# Side-chain swaps in a nanobody against a FliG domain protein

The target is the flagellar motor switch protein FliG C-terminal domain-containing protein from Marispirochaeta.

Target sequence: MTRKSPFPERELARLLMALPRIEIQNRLLKVSDRELALAMLNLDENERSGIYAAVSPEKIRRLREELSMLRRLRLHREDYLTALARVISVLEGRPYTEVLRSYIRPRGRRPG

Starting nanobody, numbered sequentially along the chain: EVQLVESGGGLVQAGGSLRLSCVASGITVSTAKLAWYRQPPGNERDWVATINGGFTLYADSVKGRFTVSRDNAKNTLYLQMNSLEPEDTATYYCWDIDNKIWGQGTLVTVSS

The predicted pose of the binder on its target:
């Protein structure tokens, strides 16, 4: 398997421009609007259009609303990177992995 | 059925320019999601550029030197290649992303 880029935003953009539109649509069906909007946060409009062309007009409206709200929030970098990694994984064809924050462990836990 | 036929390859001096054509049948180039790939001798196919509706994305290695365009009346996709370098030597392919159809390829050789 060829490694593409150490920069996950570039890898997301490459996947969006390389995959058939129906595959983008099908793979993104299970991804929540909030998580997809987080992954899109640092994409430009050209890159975002790859997602908009593959989802319903109603989902586009919800994504734009989520993006607007997220821009007003003070986001943790870890939450952004986690969302980005999960969307990339889903677009690569892996199953969407549910993360139940309240069940797994507190954020920032360290041994010792 | 969908067919893609590339042409315009040849031998060119470093620093020169060349325009490749990809004539399509069975699809409408103006609405299709299409890409250019290249395969250097002895290497894997590398993504070059994608056009999806009115939006384009380029690989970093060609950004600023290569331009994708369309002639909808001729149902043809173009790749304008400027400032060519020996590293651009490859067989160039047109790819229909949604239908998963490759063209036959056209060889570009850039001499120093």
């Amino acid at each position: 398997m060829t490694r593409k880029s150490p920069f996950p935003e570039r890898e997301l953009a490459r996947l969006l421009m390389a995959l058939p539109r129906i595959e983008i649509q099908n793979r993104l069906l299970k991804v929540s609007d909030r998580e997809l909007a987080l992954a899109m946060l640092n994409l430009d409009e050209n890159e975002r259009s790859g997602i908009y062309a593959a989802v319903s007009p109603e989902k586009i409206r919800r994504l734009r609303e989520e993006l607007s709200m997220l821009r007003r929030l003070r986001l943790h970098r870890e939450d952004y990177l986690t969302a980005l990694a999960r969307v990339i994984s889903v677009l690569e064809g892996r199953p969407y992995t549910e993360v139940l924050r309240s069940y797994i462990r507190p954020r920032g836990r360290r041994p010792g | 059925e969908v067919q893609l036929v590339e042409s315009g390859g040849g031998l060119v001096q470093a620093g020169g320019s060349l325009r490749l054509s990809c004539v399509a049948s069975g699809i409408t180039v103006s609405t299709a999601k299409l890409a250019w790939y290249r395969q250097p001798p002895g290497n894997e196919r590398d993504w070059v550029a994608t056009i999806n509706g009115g939006f384009t994305l380029y690989a970093d290695s060609v950004k600023g030197r290569f331009t994708v365009s369309r002639d909808n009346a001729k149902n043809t996709l173009y790749l304008q290649m400027n400032s060519l370098e020996p590293e651009d030597t490859a067989t160039y392919y047109c790819w229909d992303i949604d239908n998963k159809i490759w063209g036959q390829g056209t060889l570009v050789t850039v001499s120093s």

Every structure and every change in binding described here comes from computed predictions, not from measurement.

1. Q: Is the D98->E + K100->Y mutant predicted to lose affinity for the target? A: Yes, predicted affinity falls, and the starting design remains the current lead. In its CDR3, D98 forms a salt bridge with target R21 and hydrogen-bonds to that residue's backbone, while K100 pairs with target E23. The mutant has no reliable pose; lengthening the acid and removing the positive charge may upset both pairings.

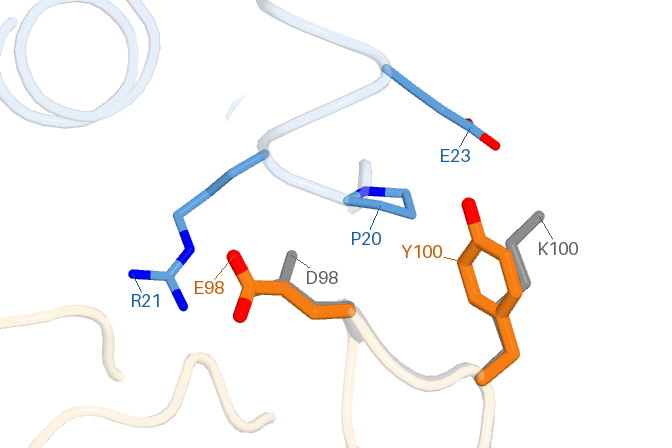
D98->E + K100->Y on the earlier pose near target P20, R21 and E23, with old side chains gray, new ones orange and target residues blue. Dashes in these pictures mark polar contacts in a single prediction; the discussion ignores those that don't recur across predictions.

2. Q: Would L57->M + K100->L make a stronger or a weaker candidate? A: Weaker, the prediction suggests. L57 in CDR2 rests against target A13 and M17. Methionine there is still hydrophobic but more flexible, and leucine at 100 cannot form the salt bridge to target E23. Either might matter, and the mutant cannot be placed with confidence.

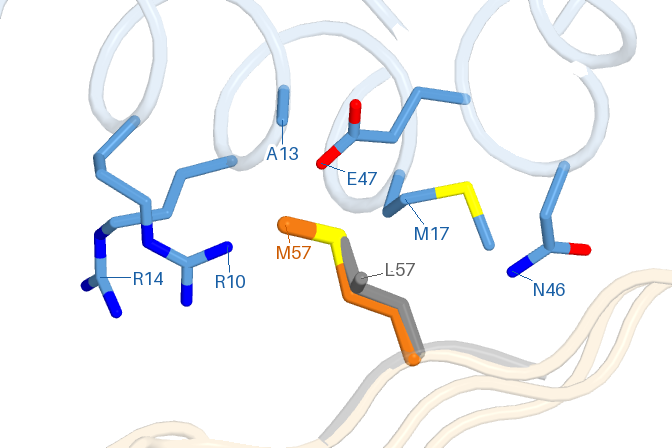
L57->M on the earlier pose, with target R10, A13, M17 and N46.

3. Q: We need a binder at least as good as the current lead. Does N52->R + K100->S clear that bar? A: No, it is predicted to fall short. Binder N52 only grazes target R21, G50 and A53. Arginine would bring bulk and positive charge near R21, while serine gives up the charge pairing with target E23. Without a dependable pose, both explanations remain guesses.

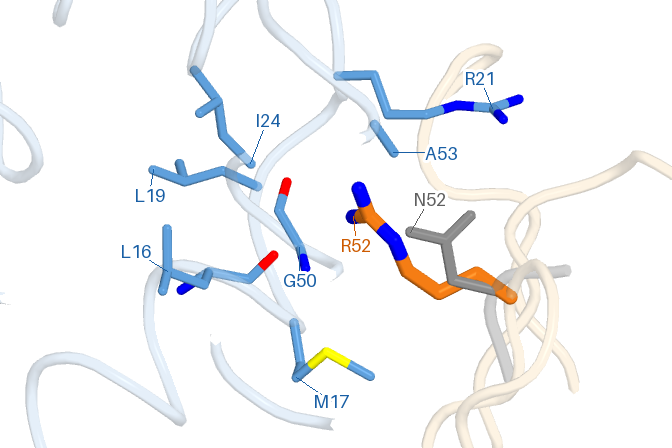
N52->R on the earlier pose, with target M17, R21, G50 and A53.

4. Q: Is T50->D + L57->F expected to increase affinity? A: No, a decrease is expected. Binder T50 and L57 both lie against target M17, and T50 also hydrogen-bonds to its backbone. No convincing complex emerges for the mutant, perhaps because this nonpolar spot accommodates a charge or a larger ring poorly.

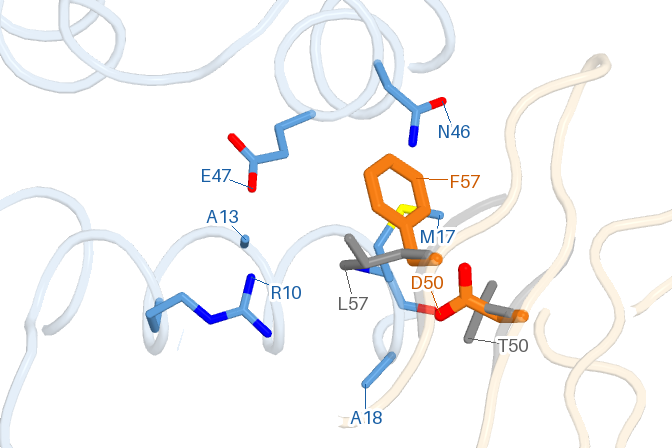
T50->D + L57->F on the earlier pose, with target A13, M17, A18 and N46.

5. Q: Does T50->R + T56->S gain or lose affinity compared with the current lead? A: It loses predicted affinity, and its placement is uncertain. Binder T56 bonds to target N46 through its own backbone, which serine could also do. That makes the long, charged arginine beside target M17 the likelier culprit, though the swaps are not tested separately.

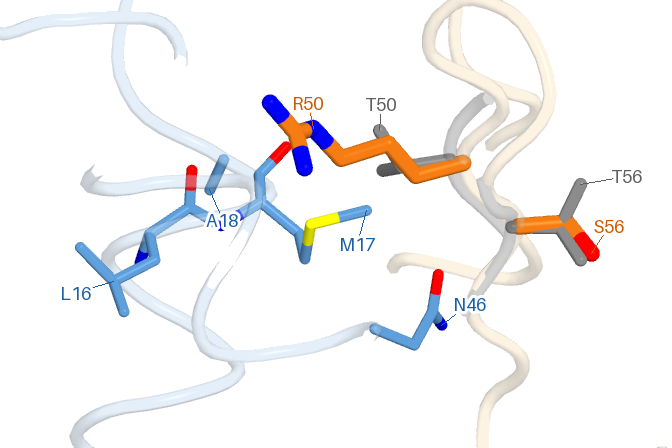
T50->R + T56->S on the earlier pose, with target L16, M17, A18 and N46.

6. Q: Does N52->A + G54->R lose affinity in the prediction? A: No, it gains, and it becomes the current lead. The new residues touch little: A52 brushes target A53, and R54 skims target E45, N46 and S49, where glycine had no steady contact. Their neighbour F55, however, now also packs against target L16, M17 and G50. The benefit may therefore be indirect, coming from how CDR2 sits.

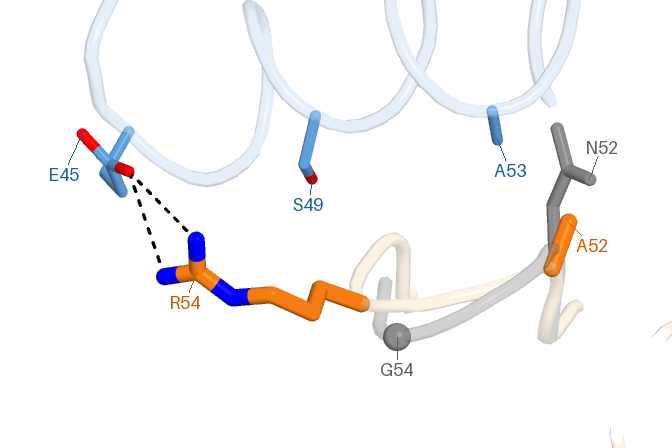
N52->A + G54->R near target E45, S49 and A53, with the old binder laid onto the new pose.

7. Q: Would F55->G + I97->V be a stronger or a weaker candidate? A: Stronger, by prediction, so both swaps join A52 and R54 in the current lead. Glycine gives up the ring's packing against target L16, M17, N46, S49 and G50, keeping only a light touch on N46 and S49. V97 meets target P20 as isoleucine did. Binder W47 also loses its packing on target M17, and binder T50 its hydrogen bond there. The contacts do not explain this gain.

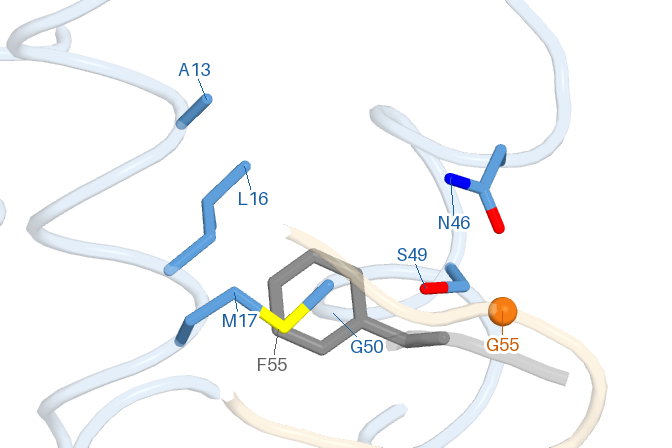
F55->G, with target A13, L16, M17, N46, S49 and G50.

8. Q: Does R54->P + T56->D at least match the current lead? A: No, it is predicted to fall far short. Binder R54 hardly reaches target N46, but the T56 backbone hydrogen-bonds to it. Proline restricts the backbone, and together the swaps turn a positive stretch of CDR2 negative. Either effect could unsettle the loop, although there is no trustworthy pose to inspect.

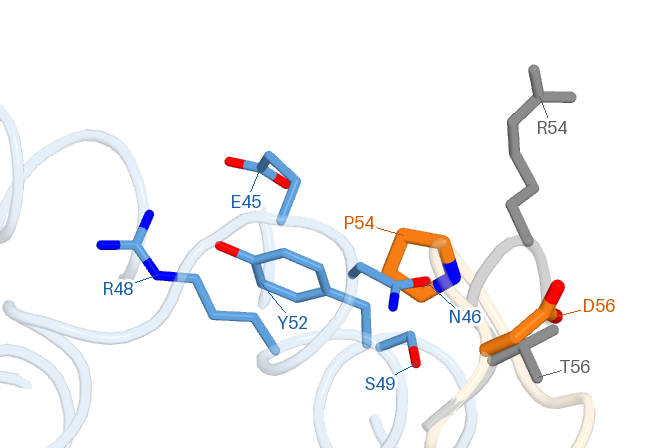
R54->P + T56->D on the earlier pose, with target E45, N46, R48, S49 and Y52.

9. Q: Should we expect G55->N + K100->Q to increase affinity? A: No, a large decrease is expected. Binder N55 packs against target N46, which glycine only brushed. K100 by now just skims target P20 and E23, and glutamine keeps only the touch on P20. These small shifts hardly account for the drop; lost loop flexibility or lost positive charge might contribute.

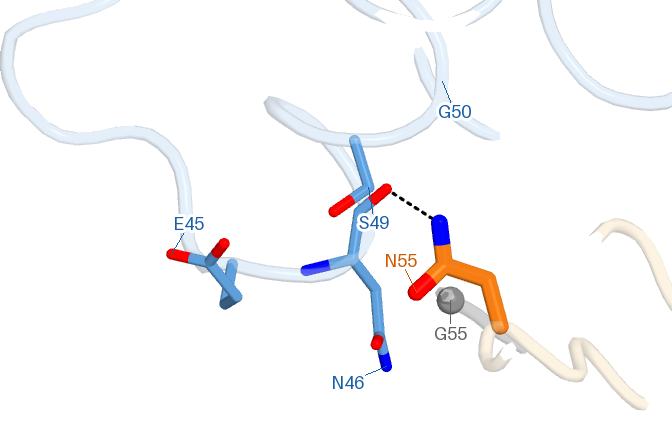
G55->N, with target E45, N46, S49 and G50.

10. Q: Does A32->S gain or lose affinity relative to the current lead? A: It loses a great deal of predicted affinity. A32 in CDR1 has only marginal contact with target R21, and the mutant finds no reliable pose, so contacts offer little explanation. The position lies between binder T31 and K33, both hydrogen-bonding partners of the target, and an added hydroxyl may disturb their arrangement.

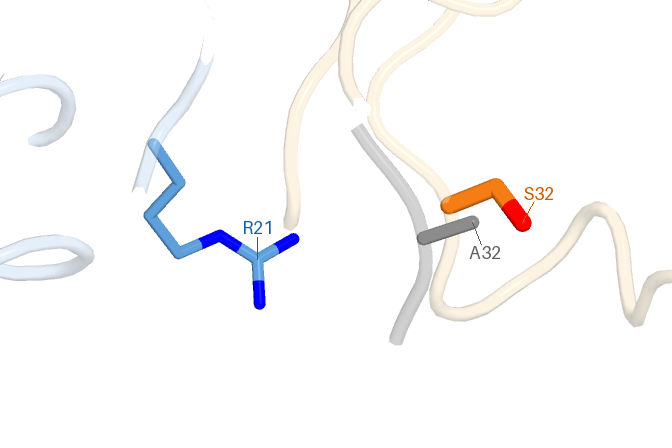
A32->S, with target R21.

11. Q: Is A52->H + L57->Y predicted to lose affinity? A: Yes, by a wide margin. In the current lead, the A52 backbone hydrogen-bonds to target S49, and L57 sits against target A13 and M17. Both swaps put larger, partly polar rings in place of aliphatic side chains. Crowding is plausible, but the mutant's position is too uncertain to confirm it.

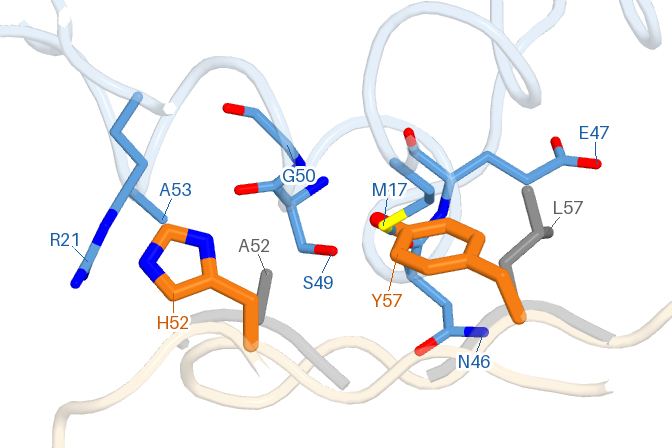
A52->H + L57->Y on the earlier pose, with target M17, R21, N46, S49 and A53.

12. Q: Would T56->P give a stronger or a weaker candidate? A: Much weaker, according to the prediction. Binder T56 holds target N46 through a backbone hydrogen bond. Proline has no amide hydrogen and permits few backbone angles, so it may break that bond or bend CDR2 out of shape. No dependable complex is available to show which.

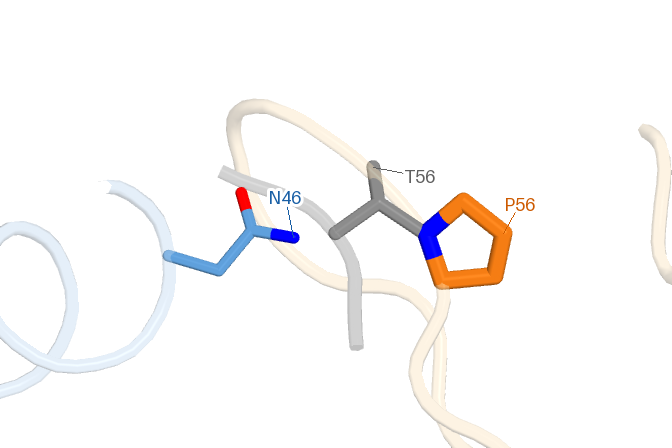
T56->P, with target N46.

13. Q: The bar is still the current lead. Does L57->F + K100->D clear it? A: No, its predicted binding falls far below, with no settled pose. Phenylalanine may fit target A13 and M17 less well than leucine, and aspartate puts a negative charge near target E23. Every mutant that replaces K100 fares worse, but each carries a second swap, so the lysine's own contribution is unresolved.

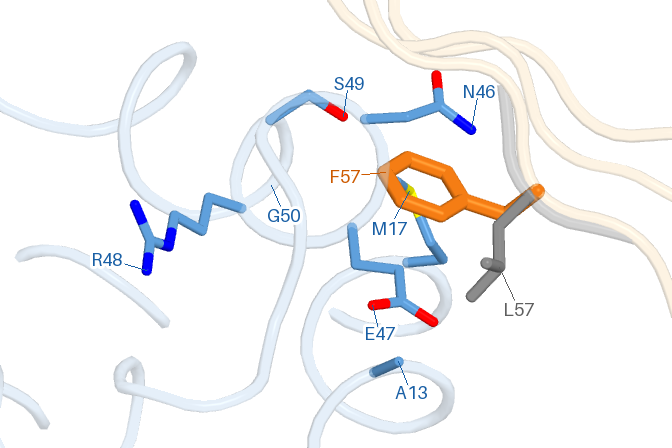
L57->F on the earlier pose, with target A13, M17, N46 and E47.

14. Q: Is G55->W expected to increase affinity? A: Yes, an increase is expected, and this mutant becomes the current lead. Where glycine scarcely met the target, tryptophan packs against target L16, M17, N46, S49 and G50 and hydrogen-bonds to the N46 backbone. Binder W47 regains its packing on target M17, while V97 loosens from target P20. The indole probably helps by combining a broad nonpolar face with a hydrogen-bond donor, which phenylalanine lacks.

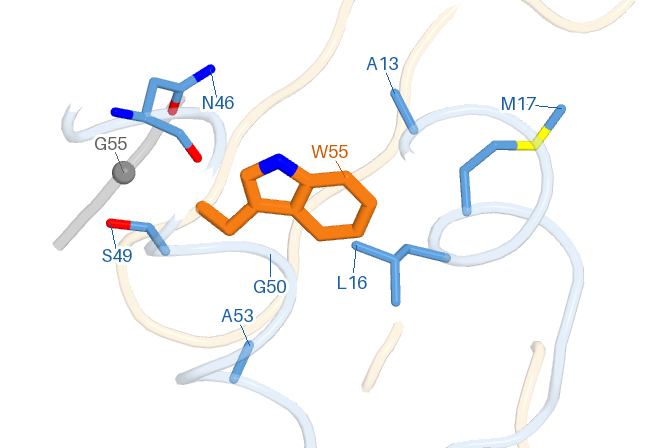
G55->W, with target L16, M17, N46, S49 and G50.

15. Q: Does V97->M + D98->E gain or lose affinity against the current lead? A: It loses heavily in the prediction. The nanobody adopts a different pose, in which M97 packs against target A18, a residue valine only grazed. E98 has no steady contact, so the salt bridge, hydrogen bond and packing between D98 and target R21 all disappear. As in mutant 1, keeping the charge may not be enough, though neither mutant isolates D98->E.

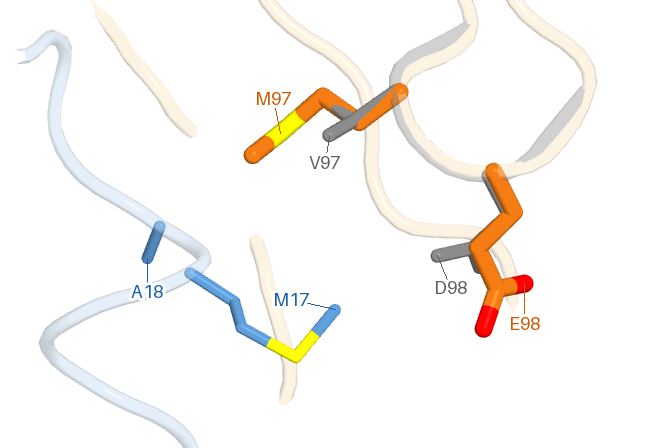
V97->M + D98->E near target M17 and A18, with the old binder laid onto the new pose.

16. Q: Does R54->Y lose affinity for the target? A: Yes, a large loss is predicted. Both side chains make only glancing contact with target N46, but their surroundings shift. Binder T56 loses its bond to N46, W47 its packing on target M17, and W55 its packing on target S49. New packing of W55 on target A13 and E47, and of V97 on target P20, apparently does not compensate. Position 54 seems to influence how its neighbours sit.

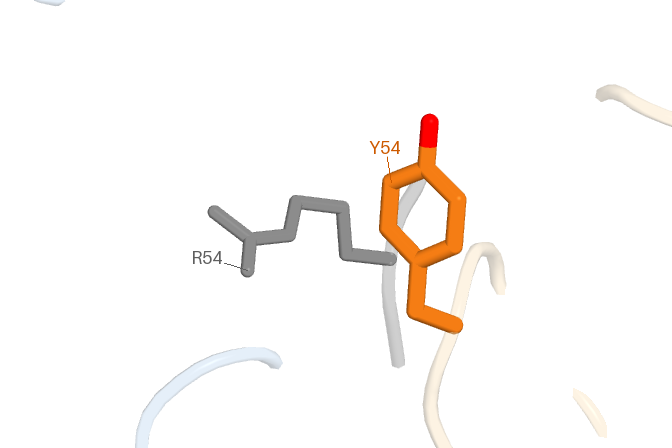
R54->Y, with no target residue near enough to be drawn.

17. Q: Would W55->F + L57->A be a stronger or a weaker candidate? A: Weaker, as modelled. F55 covers the same target residues as tryptophan but lacks the hydrogen bond to target N46. A57 loses target A13 and scarcely reaches M17. New hydrogen bonds, from the F55 backbone to target S49 and from binder T50 to the M17 backbone, seem not to repay these losses. Either swap could be responsible.

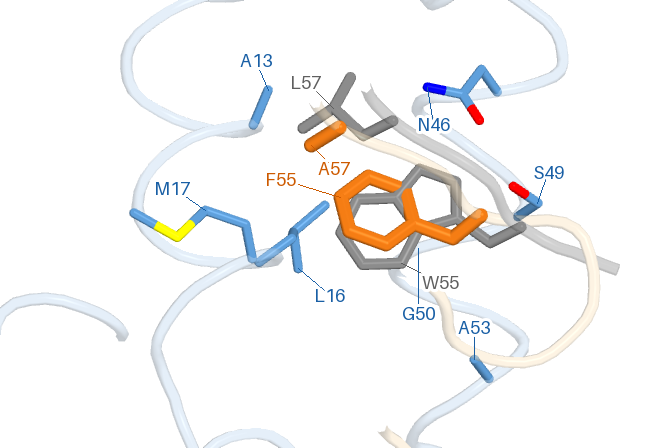
W55->F + L57->A, with target A13, L16, M17, N46 and S49.

18. Q: Is T31->Y + K33->Q at least as good as the current lead? A: No, it is predicted to be far weaker. The binder's T31 backbone bonds to target R21, while K33 bonds to the backbones of target L16 and L19 and lies against M17 and R21. The mutant sits differently, with Y31 making no steady contact and Q33 just brushing target A18. Shorter, neutral glutamine may be unable to replace lysine, though tyrosine could share the blame.

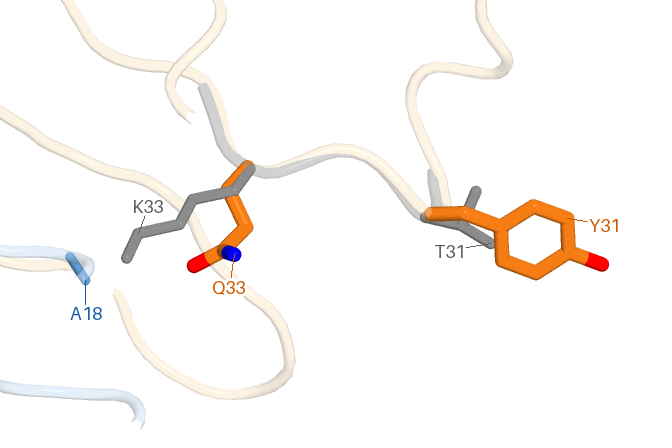
T31->Y + K33->Q near target A18, with the old binder laid onto the new pose.

The best design is mutant 14, which differs from the start by N52->A + G54->R + F55->W + I97->V. It is predicted to bind far better than the starting nanobody, and its interface is modelled with confidence.

Final sequence: EVQLVESGGGLVQAGGSLRLSCVASGITVSTAKLAWYRQPPGNERDWVATIAGRWTLYADSVKGRFTVSRDNAKNTLYLQMNSLEPEDTATYYCWDVDNKIWGQGTLVTVSS

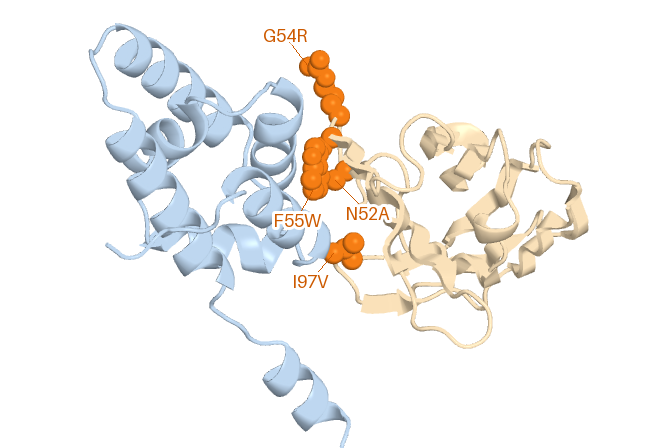
The whole final complex, with the target pale blue, the binder pale orange and the side chains that differ from the start as orange spheres.

What, then, does this target want from a binder? The predictions favor close packing around target M17, supplied by binder K33, W47, T50, W55 and L57. At 55 they favor tryptophan, which spans target L16, M17, N46, S49 and G50 and adds a hydrogen bond. Size alone is not the rule there, since a glycine mutant outperforms its phenylalanine parent. At 57 they favor keeping leucine, although every alternative comes paired with another swap.

Around that patch, the favored design holds polar anchors. Binder D98 and the T31 backbone engage target R21, lysine at 33 reaches the backbone of target L16 and L19, the T56 backbone bonds to target N46, and framework D60 pairs with target R10. Positions with little direct contact also count: the predictions favor alanine at 32 and 52, arginine at 54 and, less certainly, lysine at 100.

Single swaps argue against serine at 32, tyrosine at 54 and proline at 56. Paired swaps argue more tentatively against a charge at 50, bulk at 52, an aromatic ring at 57 and a longer acid at 98.